The target, immunity protein 50 of a polymorphic toxin system from Paenibacillus, had this sequence: MFITEFHFLKVLNKYFEEVSVLETQLEYKEVDSTYIIKLQFKSIQNLNLSCTTDYGIQLSSFEITDISDDGWSDLNYKVNDYETENVKFYCNEIEIISVTRM

The starting binder was a nanobody: QVQLVESGGGSVQAGGSLRLSCAASGRTSSLNAMAWFRQAPGKERENVAVIELKSGRAYYAESVKGRFTISRDNAKNTVYLQMNSLKPEDTAVYYCAAAKTRNLIYLLIGKYDYWGQGTQVTVSS

In silico complex, binder last:
Amino acid sequence: MFITEFHFLKVLNKYFEEVSVLETQLEYKEVDSTYIIKLQFKSIQNLNLSCTTDYGIQLSSFEITDISDDGWSDLNYKVNDYETENVKFYCNEIEIISVTRM
Amino acid sequence: QVQLVESGGGSVQAGGSLRLSCAASGRTSSLNAMAWFRQAPGKERENVAVIELKSGRAYYAESVKGRFTISRDNAKNTVYLQMNSLKPEDTAVYYCAAAKTRNLIYLLIGKYDYWGQGTQVTVSS
């Protein structure tokens, strides 16, 4: 699996407070299917990013896990690729922009 | 270990509303998400809506945003799909699904552990 688009930016919420936003496109391949998944993550914390090449961010065991019942304030999701460690962060909200099966 | 029973399907005129129900029974404490899928004749099954059972967060397919609402009643182990402003292209068999995983990627691509039998929704023009 690859992150093929990665845009980190700040936007203003309805209270005119800056909120971090990460716009991503993921390519997930299975035996008979390829999925293009576009996600927007909001209120990013502790972003760690390591790239192995100039051509993209390779992922092996990428997970997005709801951690809202784990007792951490303002952290609802853990986003992690635990085998490569190329990406790790927490966020409060996720918007699913699209899921396309090719 | 978990059984899903859908109800509330039927026929309706375009612009009408329907409410689907999915009751879960068995070892429901292991579940972290429930979802609605639909399959029209000659088309692949597609995700309609997902709800995370602990947080109540919901995710929707673009084609139904603003028209459909997924909700839960944890006391009854039941999820609902309120379908408003129905269109003929909403005609499909609607399936309830449930998952033990908390991984949103798997939930979005349809990796669910339990599936209902489906309920027919028909929207006439």

The site lay mostly on β-strands. It combined hydrophobic target residues, including Y28, Y35, I37, F62, I64, I94, I96 and V99, with acidic ones such as E30, E63, D66 and D69. The nanobody approached mainly through its CDR2 and CDR3 loops.

All structures and outcomes here came from computation, not measurement, and real binding may differ. Numbering runs sequentially along each chain rather than following an antibody scheme. Edited positions always belong to the binder, and the residues they touch belong to the target. Each mutant was made from, and compared with, the current lead, initially the starting design.

The first mutant changed A to T at position 58 in CDR2 and Y to P at position 112 in CDR3. Neither old residue had a steady target contact. The pair was predicted to stabilize the complex and became the current lead. The new residues made no steady contact either, but the pose shifted: binder V50 reached target I96, and binder E52 no longer crowded the like-charged D66. The benefit was probably indirect, perhaps through proline restricting the loop.

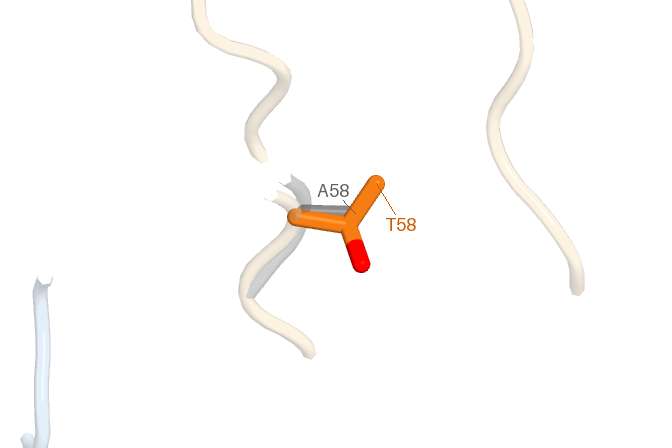
A to T at position 58, with old side chains gray, new ones orange and target residues blue, though none lies close enough to appear here. Only one of the repeated predictions is pictured each time, with dashes for its possible hydrogen bonds; some don't hold up in repeat predictions, and the text doesn't count them.

Next came T to D at position 101 and R to H at position 102, in CDR3. The threonine had packed against target I64, T65, D66 and Y77, while the arginine shared a backbone hydrogen bond with I64. This mutant was predicted to destabilize the complex. The aspartate only grazed I64, and the histidine packed on I64, D66 and Y77 without that bond. Adding negative charge and removing positive charge probably suited this acidic stretch poorly.

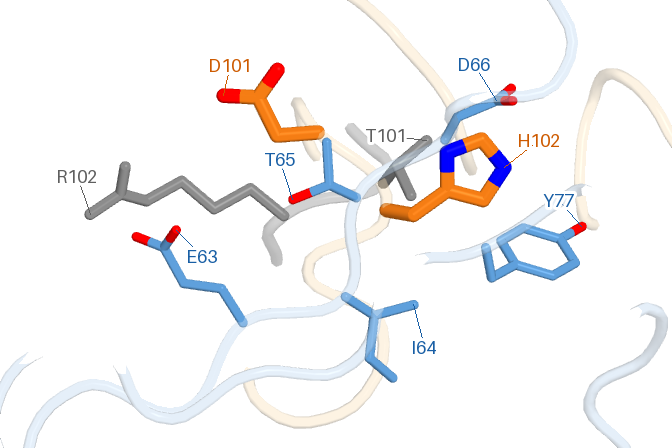
T to D at position 101 and R to H at position 102, beside target E63 to D66 and Y77.

N to Y at position 32, in CDR1, accompanied I to V at position 105, in CDR3. The asparagine had hydrogen-bonded to target Y77, and the isoleucine had packed against L26, L39, F62 and I64. Predicted stability was essentially unchanged, so the current lead stayed. Tyrosine packed on Y77, and valine touched M1, L26 and F62, suggesting that this patch could accept a smaller hydrophobic residue.

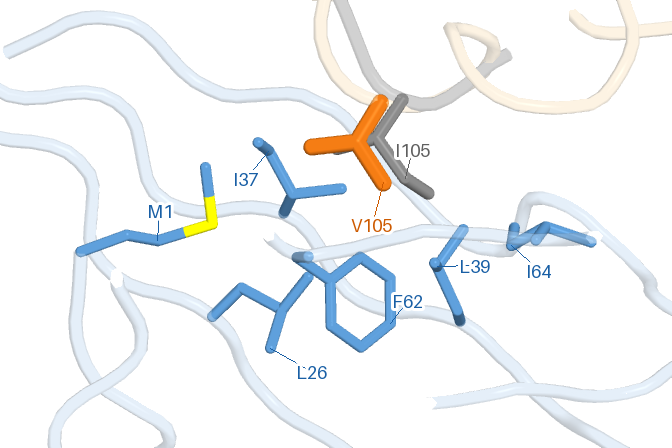
I to V at position 105, with target M1, L26, F62 and I64.

Another mutant combined L to I at position 104, which had touched target I64 and I94, with I to K at position 105, in the patch around F62. The edits were predicted to destabilize the complex greatly, and no reliable pose emerged. Burying a lysine charge among hydrophobic residues was a likely cost, although the altered branching at 104 could also have mattered.

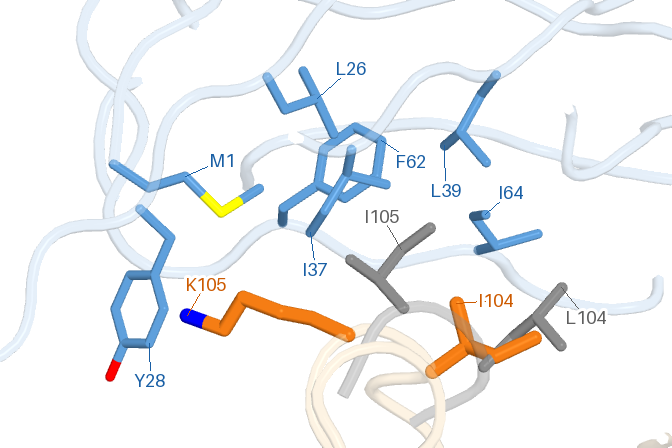
L to I at position 104 and I to K at position 105, near target L39, F62 and I64.

L to F at position 104 was then paired with I to T at position 109. The leucine had contacted target I64 and I94, and the isoleucine had rested against Y28, Y35 and I37. Severe destabilization was predicted, with the binder's placement uncertain. Phenylalanine may have been too bulky, or threonine too small and polar for its aromatic neighbors.

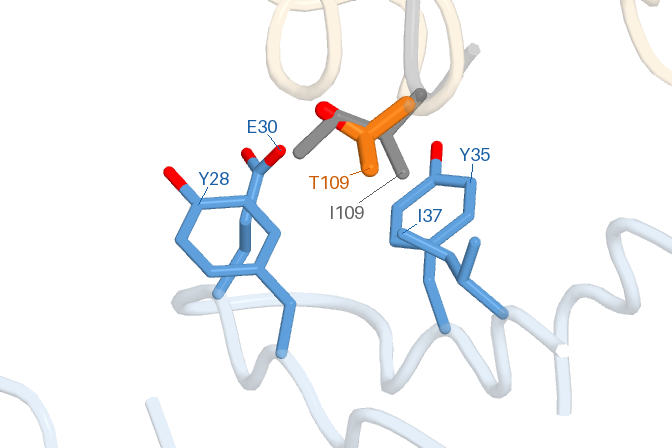
I to T at position 109, with target Y28, Y35 and I37.

V to S at position 50 replaced a CDR2 residue that packed on target I96, while I to M at position 109 replaced the one against Y28, Y35 and I37. This pair was predicted to destabilize the complex sharply and gave no dependable pose. Serine offered little nonpolar surface, and flexible methionine may have fitted poorly despite being hydrophobic.

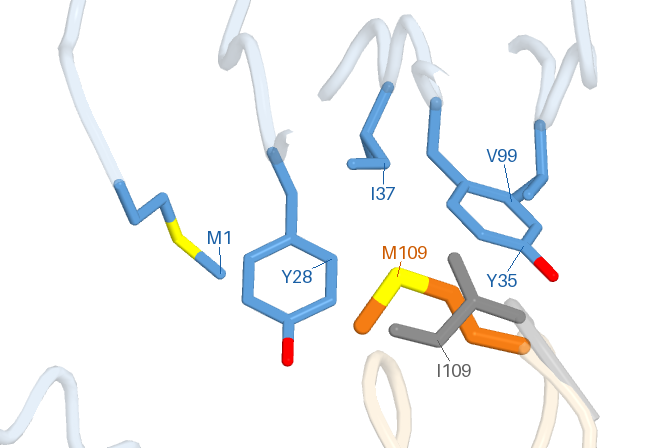
I to M at position 109, near target Y28, Y35 and I37.

The following mutant changed E to I at position 52 and Y to G at position 106. The glutamate had only brushed target Y77, I94, E95 and I96, whereas the tyrosine packed on M1 and Y28. Together they were predicted to stabilize the complex, and both were carried forward. Isoleucine packed on I94, glycine made no steady contact, and binder K54 gained a salt bridge to D69. Removing an acid from a hydrophobic and acidic neighborhood plausibly helped, though neither edit was tested alone.

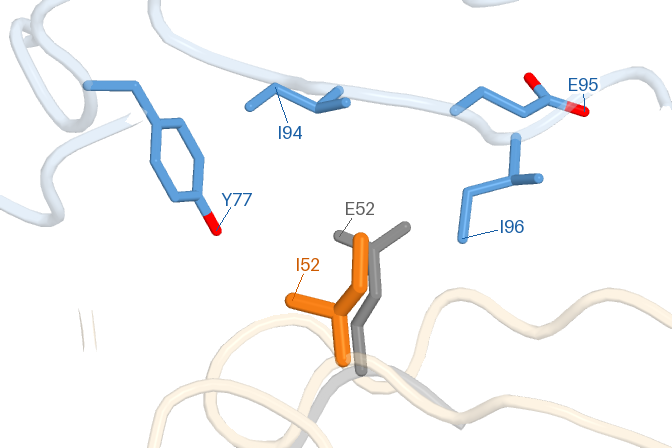
E to I at position 52, with target Y77, I94, E95 and I96.

In CDR2, K to Q at position 54 came with Y to L at position 59. The lysine had formed salt bridges with target D66 and D69 and a hydrogen bond with S68. The tyrosine had lain along I96 to V99, hydrogen-bonding to the V99 backbone. A large loss of stability was predicted. In a shifted pose, glutamine scarcely reached D69 and leucine touched I94 and I96. Neutral glutamine could not form salt bridges, and leucine lacked a hydroxyl, so either loss may have contributed.

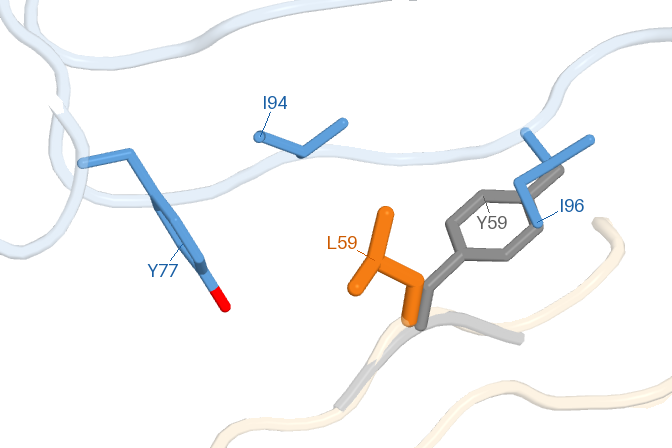
Y to L at position 59, with target Y77, I94 and I96.

S to R at position 55, previously without steady contact, was combined with Y to T at position 59, the residue spanning target I96 to V99. The mutant was predicted to destabilize the complex. Arginine packed on N76 and Y77 and formed a salt bridge with E93, but threonine reached only I96, packing on it and bonding to its backbone. The new charge pair apparently did not repay the lost coverage of the strand.

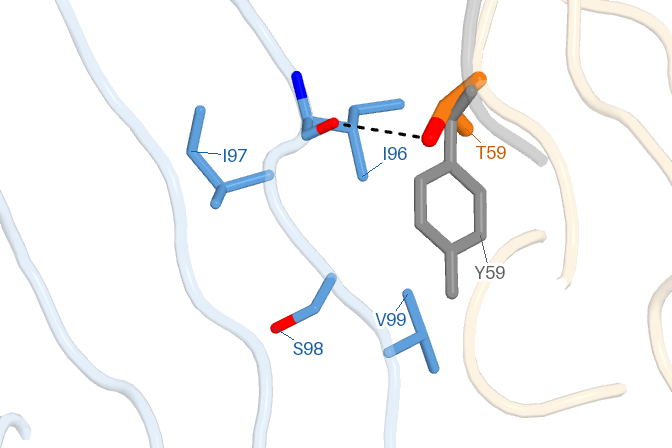
Y to T at position 59, beside target I96 to V99.

R to D at position 57 was tested with L to P at position 104. The arginine had salt bridges to target E93 and E95, although it lay near K42. The leucine now only skimmed I64, I94 and I96. The pair was predicted to destabilize the complex strongly. Aspartate hydrogen-bonded to Y77 instead, and proline packed on F62, E63 and I64. Charge reversal beside two glutamates was a probable penalty, and proline may have distorted CDR3.

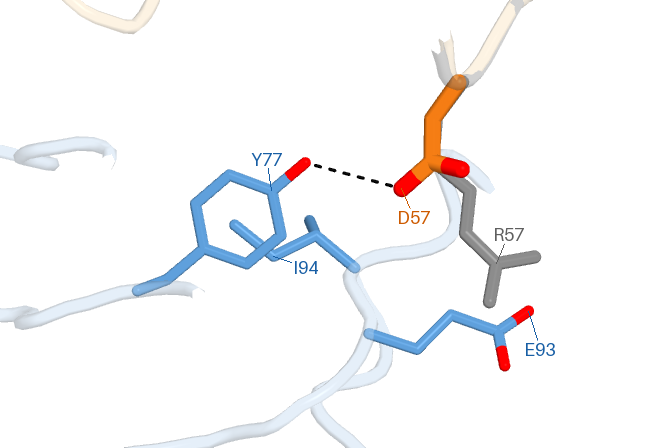
R to D at position 57, with target Y77, E93 and I94.

Back in CDR3 came L to Q at position 108 and K to Y at position 111. The leucine had packed on target I96 and V99, and the lysine had made a hydrogen bond to Y28 and a salt bridge to E30. The prediction was a much less stable complex, with no trustworthy pose. Making a hydrophobic contact polar and removing a charge pair were both plausible causes.

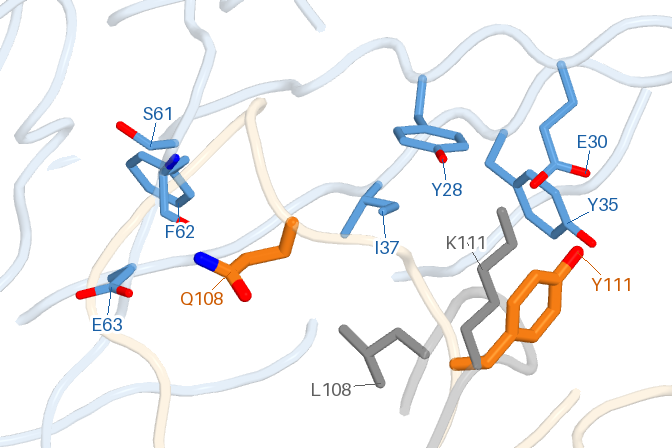
L to Q at position 108 and K to Y at position 111, near target Y28, E30, Y35 and I37.

A further mutant changed T to N at position 101, which packed on target T65 and D66, and K to G at position 111, the partner of Y28 and E30. It was predicted to destabilize the complex greatly. The pose moved, and neither new residue held a steady contact. Glycine, with no side chain to reach E30, may have released that end of the loop.

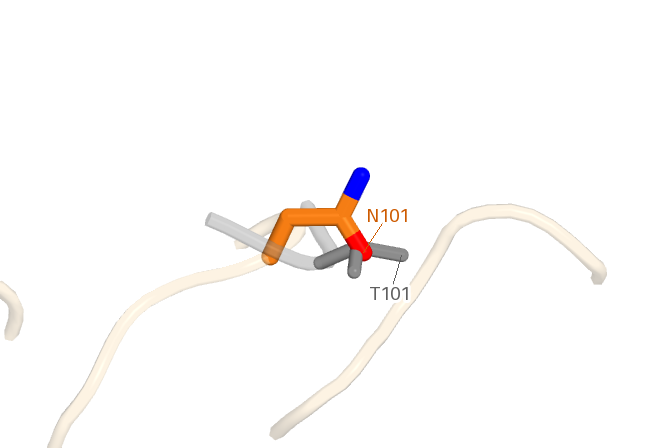
T to N at position 101, with no target residue near enough to draw.

I to M at position 52, which touched target I94, was joined by T to R at position 101, next to T65 and D66. No appreciable change in stability was predicted, and the current lead was kept. Methionine packed on Y77, while arginine hydrogen-bonded to the D66 backbone and formed a salt bridge with D70. The contacts did not explain why these additions brought no net gain.

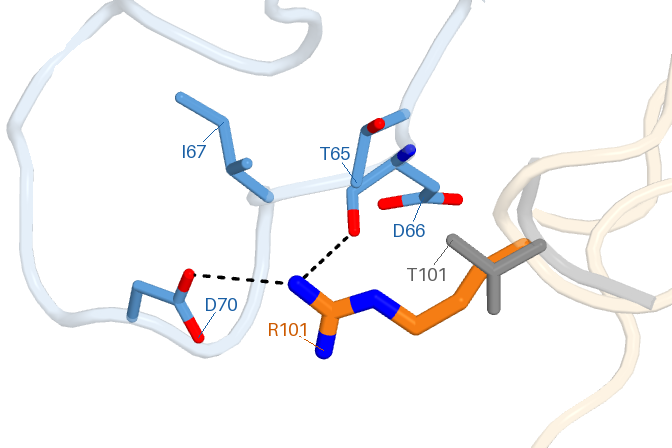
T to R at position 101, with target T65, D66, I67 and D70.

R to D at position 102 and I to T at position 105 altered, respectively, a salt bridge to target E63 and a contact with F62. These edits were predicted to destabilize the complex. Threonine still touched F62, but aspartate now sat against the like-charged E63. Repulsion was a likely cause, possibly compounded by a hydroxyl in the hydrophobic patch.

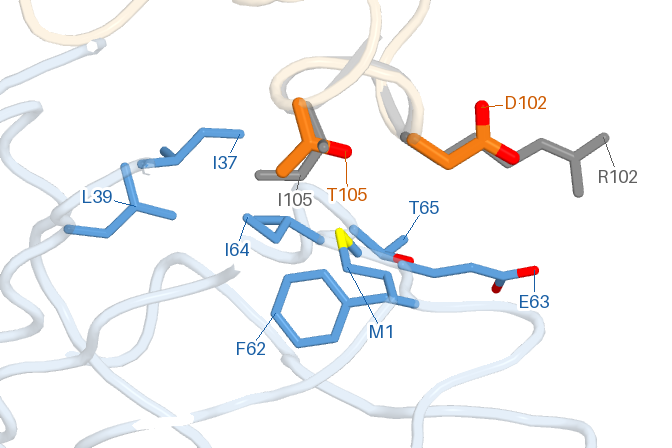
R to D at position 102 and I to T at position 105, with target F62, E63 and I64.

K to R at position 111, the partner of target Y28 and E30, came with P to Y at position 112, which had no steady contact. A steep drop in stability was predicted. The pose shifted, and arginine kept the E30 salt bridge but lost the Y28 hydrogen bond, while tyrosine made no steady contact. Keeping the charge was not enough, suggesting that lysine's geometry, proline's rigidity or both mattered.

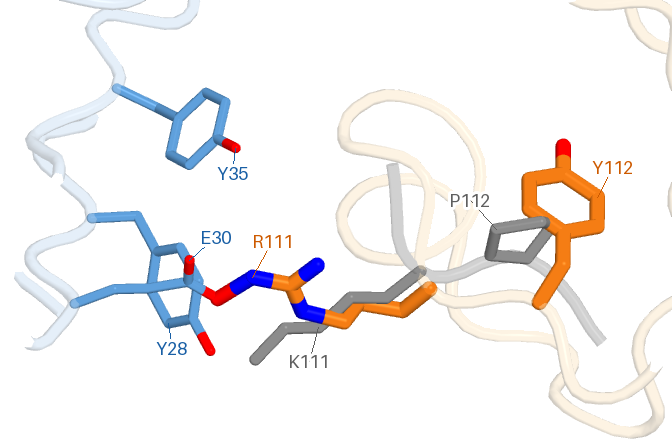
K to R at position 111 and P to Y at position 112, near target Y28, E30 and Y35.

T to S at position 101 was paired with I to L at position 109. The threonine had packed on target T65 and D66, and the isoleucine on Y28, Y35 and I37, with its backbone hydrogen-bonded to Y35. Predicted stability stayed about level, and the edits were not retained. Serine bonded to the D66 backbone, leucine preserved the isoleucine's contacts, and binder L108 gained I37. Leucine thus appeared a workable fit among the tyrosines.

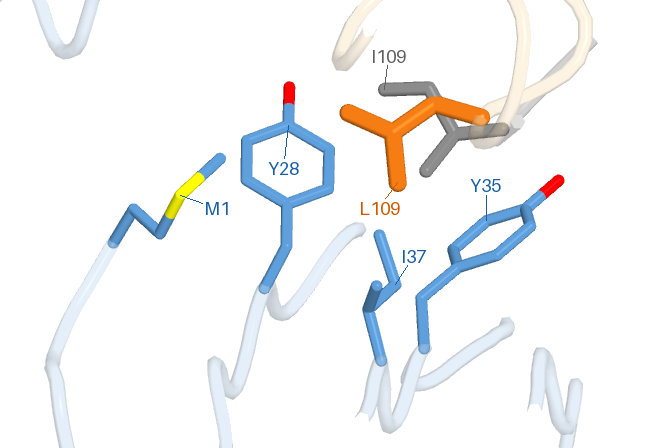
I to L at position 109, with target M1, Y28, Y35 and I37.

T to N at position 101 was also tried with I to L at position 109, again replacing the contacts with target T65 and D66 and with Y28, Y35 and I37. This mutant was predicted to stabilize the complex and became the current lead. Leucine behaved as before, while asparagine both packed on T65 and D66 and hydrogen-bonded to the D66 backbone. Only position 101 distinguished it from the preceding mutant, so asparagine was favored over serine, probably for doing both jobs. This also cast suspicion on the glycine at 111 in the earlier N101 mutant.

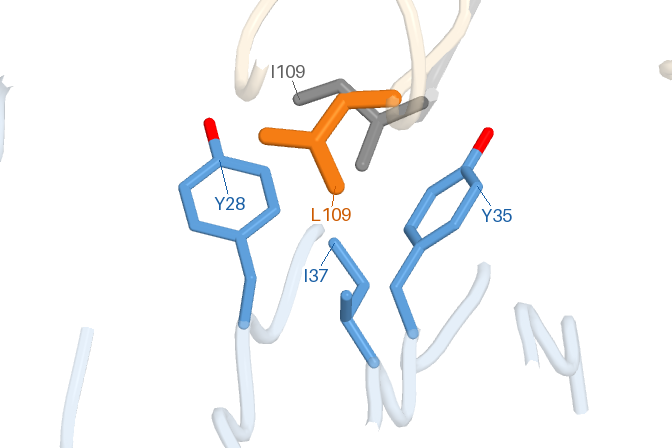
I to L at position 109, beside target Y28, Y35 and I37.

S to W at position 55 accompanied L to N at position 108. The serine had lightly touched target Y77 and E93, whereas the leucine packed on I37, I96 and V99. The pair was predicted to destabilize the complex severely, leaving the pose unresolved. Like the earlier glutamine, asparagine probably suited this hydrophobic surface poorly, though tryptophan's bulk could also have interfered.

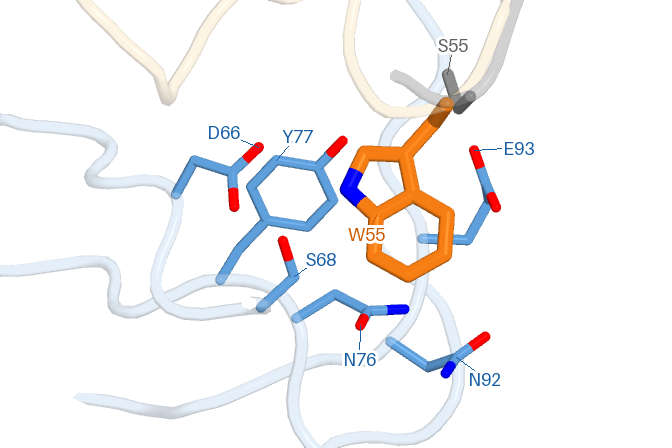
S to W at position 55, near target D66, Y77 and E93.

R to K at position 57, which paired with target E93, was combined with Y to R at position 59, which covered I96 to V99. The mutant was predicted to destabilize the complex. Lysine kept the salt bridge, and arginine packed on I96, S98 and V99 but lost I97 and the hydrogen bond to the V99 backbone. Tyrosine's ring and hydroxyl again seemed hard to replace.

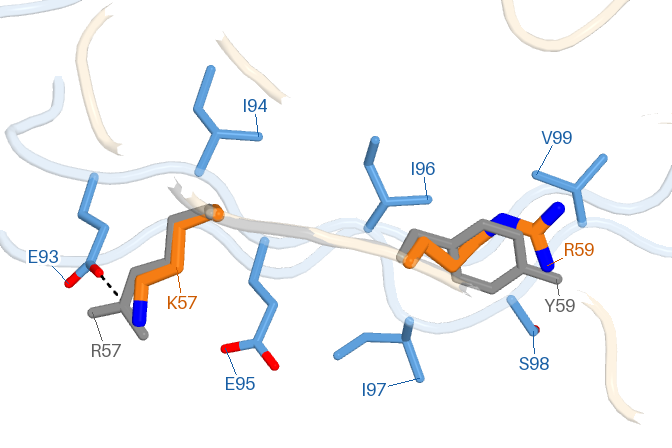
R to K at position 57 and Y to R at position 59, along target E93 to V99.

The best design overall carried I52, T58, N101, G106, L109 and P112. It was predicted to form a far more stable complex than the start, with a confidently modelled interface: QVQLVESGGGSVQAGGSLRLSCAASGRTSSLNAMAWFRQAPGKERENVAVIILKSGRTYYAESVKGRFTISRDNAKNTVYLQMNSLKPEDTAVYYCAAAKNRNLIGLLLGKPDYWGQGTQVTVSS

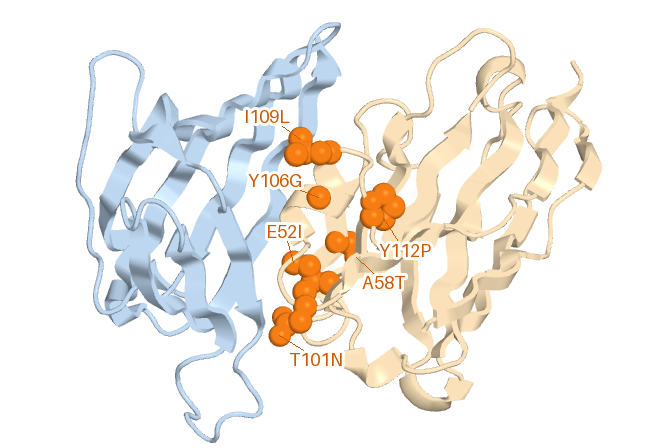
The final complex, with the target pale blue, the binder pale orange and side chains that differ from the start as orange spheres.

Because edits came in pairs, most individual preferences remained inferences. The predictions favored a hydrophobic core, with isoleucine or valine at binder position 105 against target F62, leucine at 108 against I37, I96 and V99, and leucine or isoleucine at 109 against Y28 and Y35. They also favored binder V50 on target I96, binder Y59 along I96 to V99, and binder N101 bonded to the backbone of target D66.

Around this core, the predictions favored positive binder residues facing target acids: K54 with D69, R57 with E93, R102 with E63 and K111 with E30. Binder L104 and P112 appeared worth keeping despite having no steady contact in the final model. The predictions disfavored acids at 57, 101 and 102, polar or charged residues in the hydrophobic core, and replacement of binder Y59 or K111, even where the substitute kept some contacts.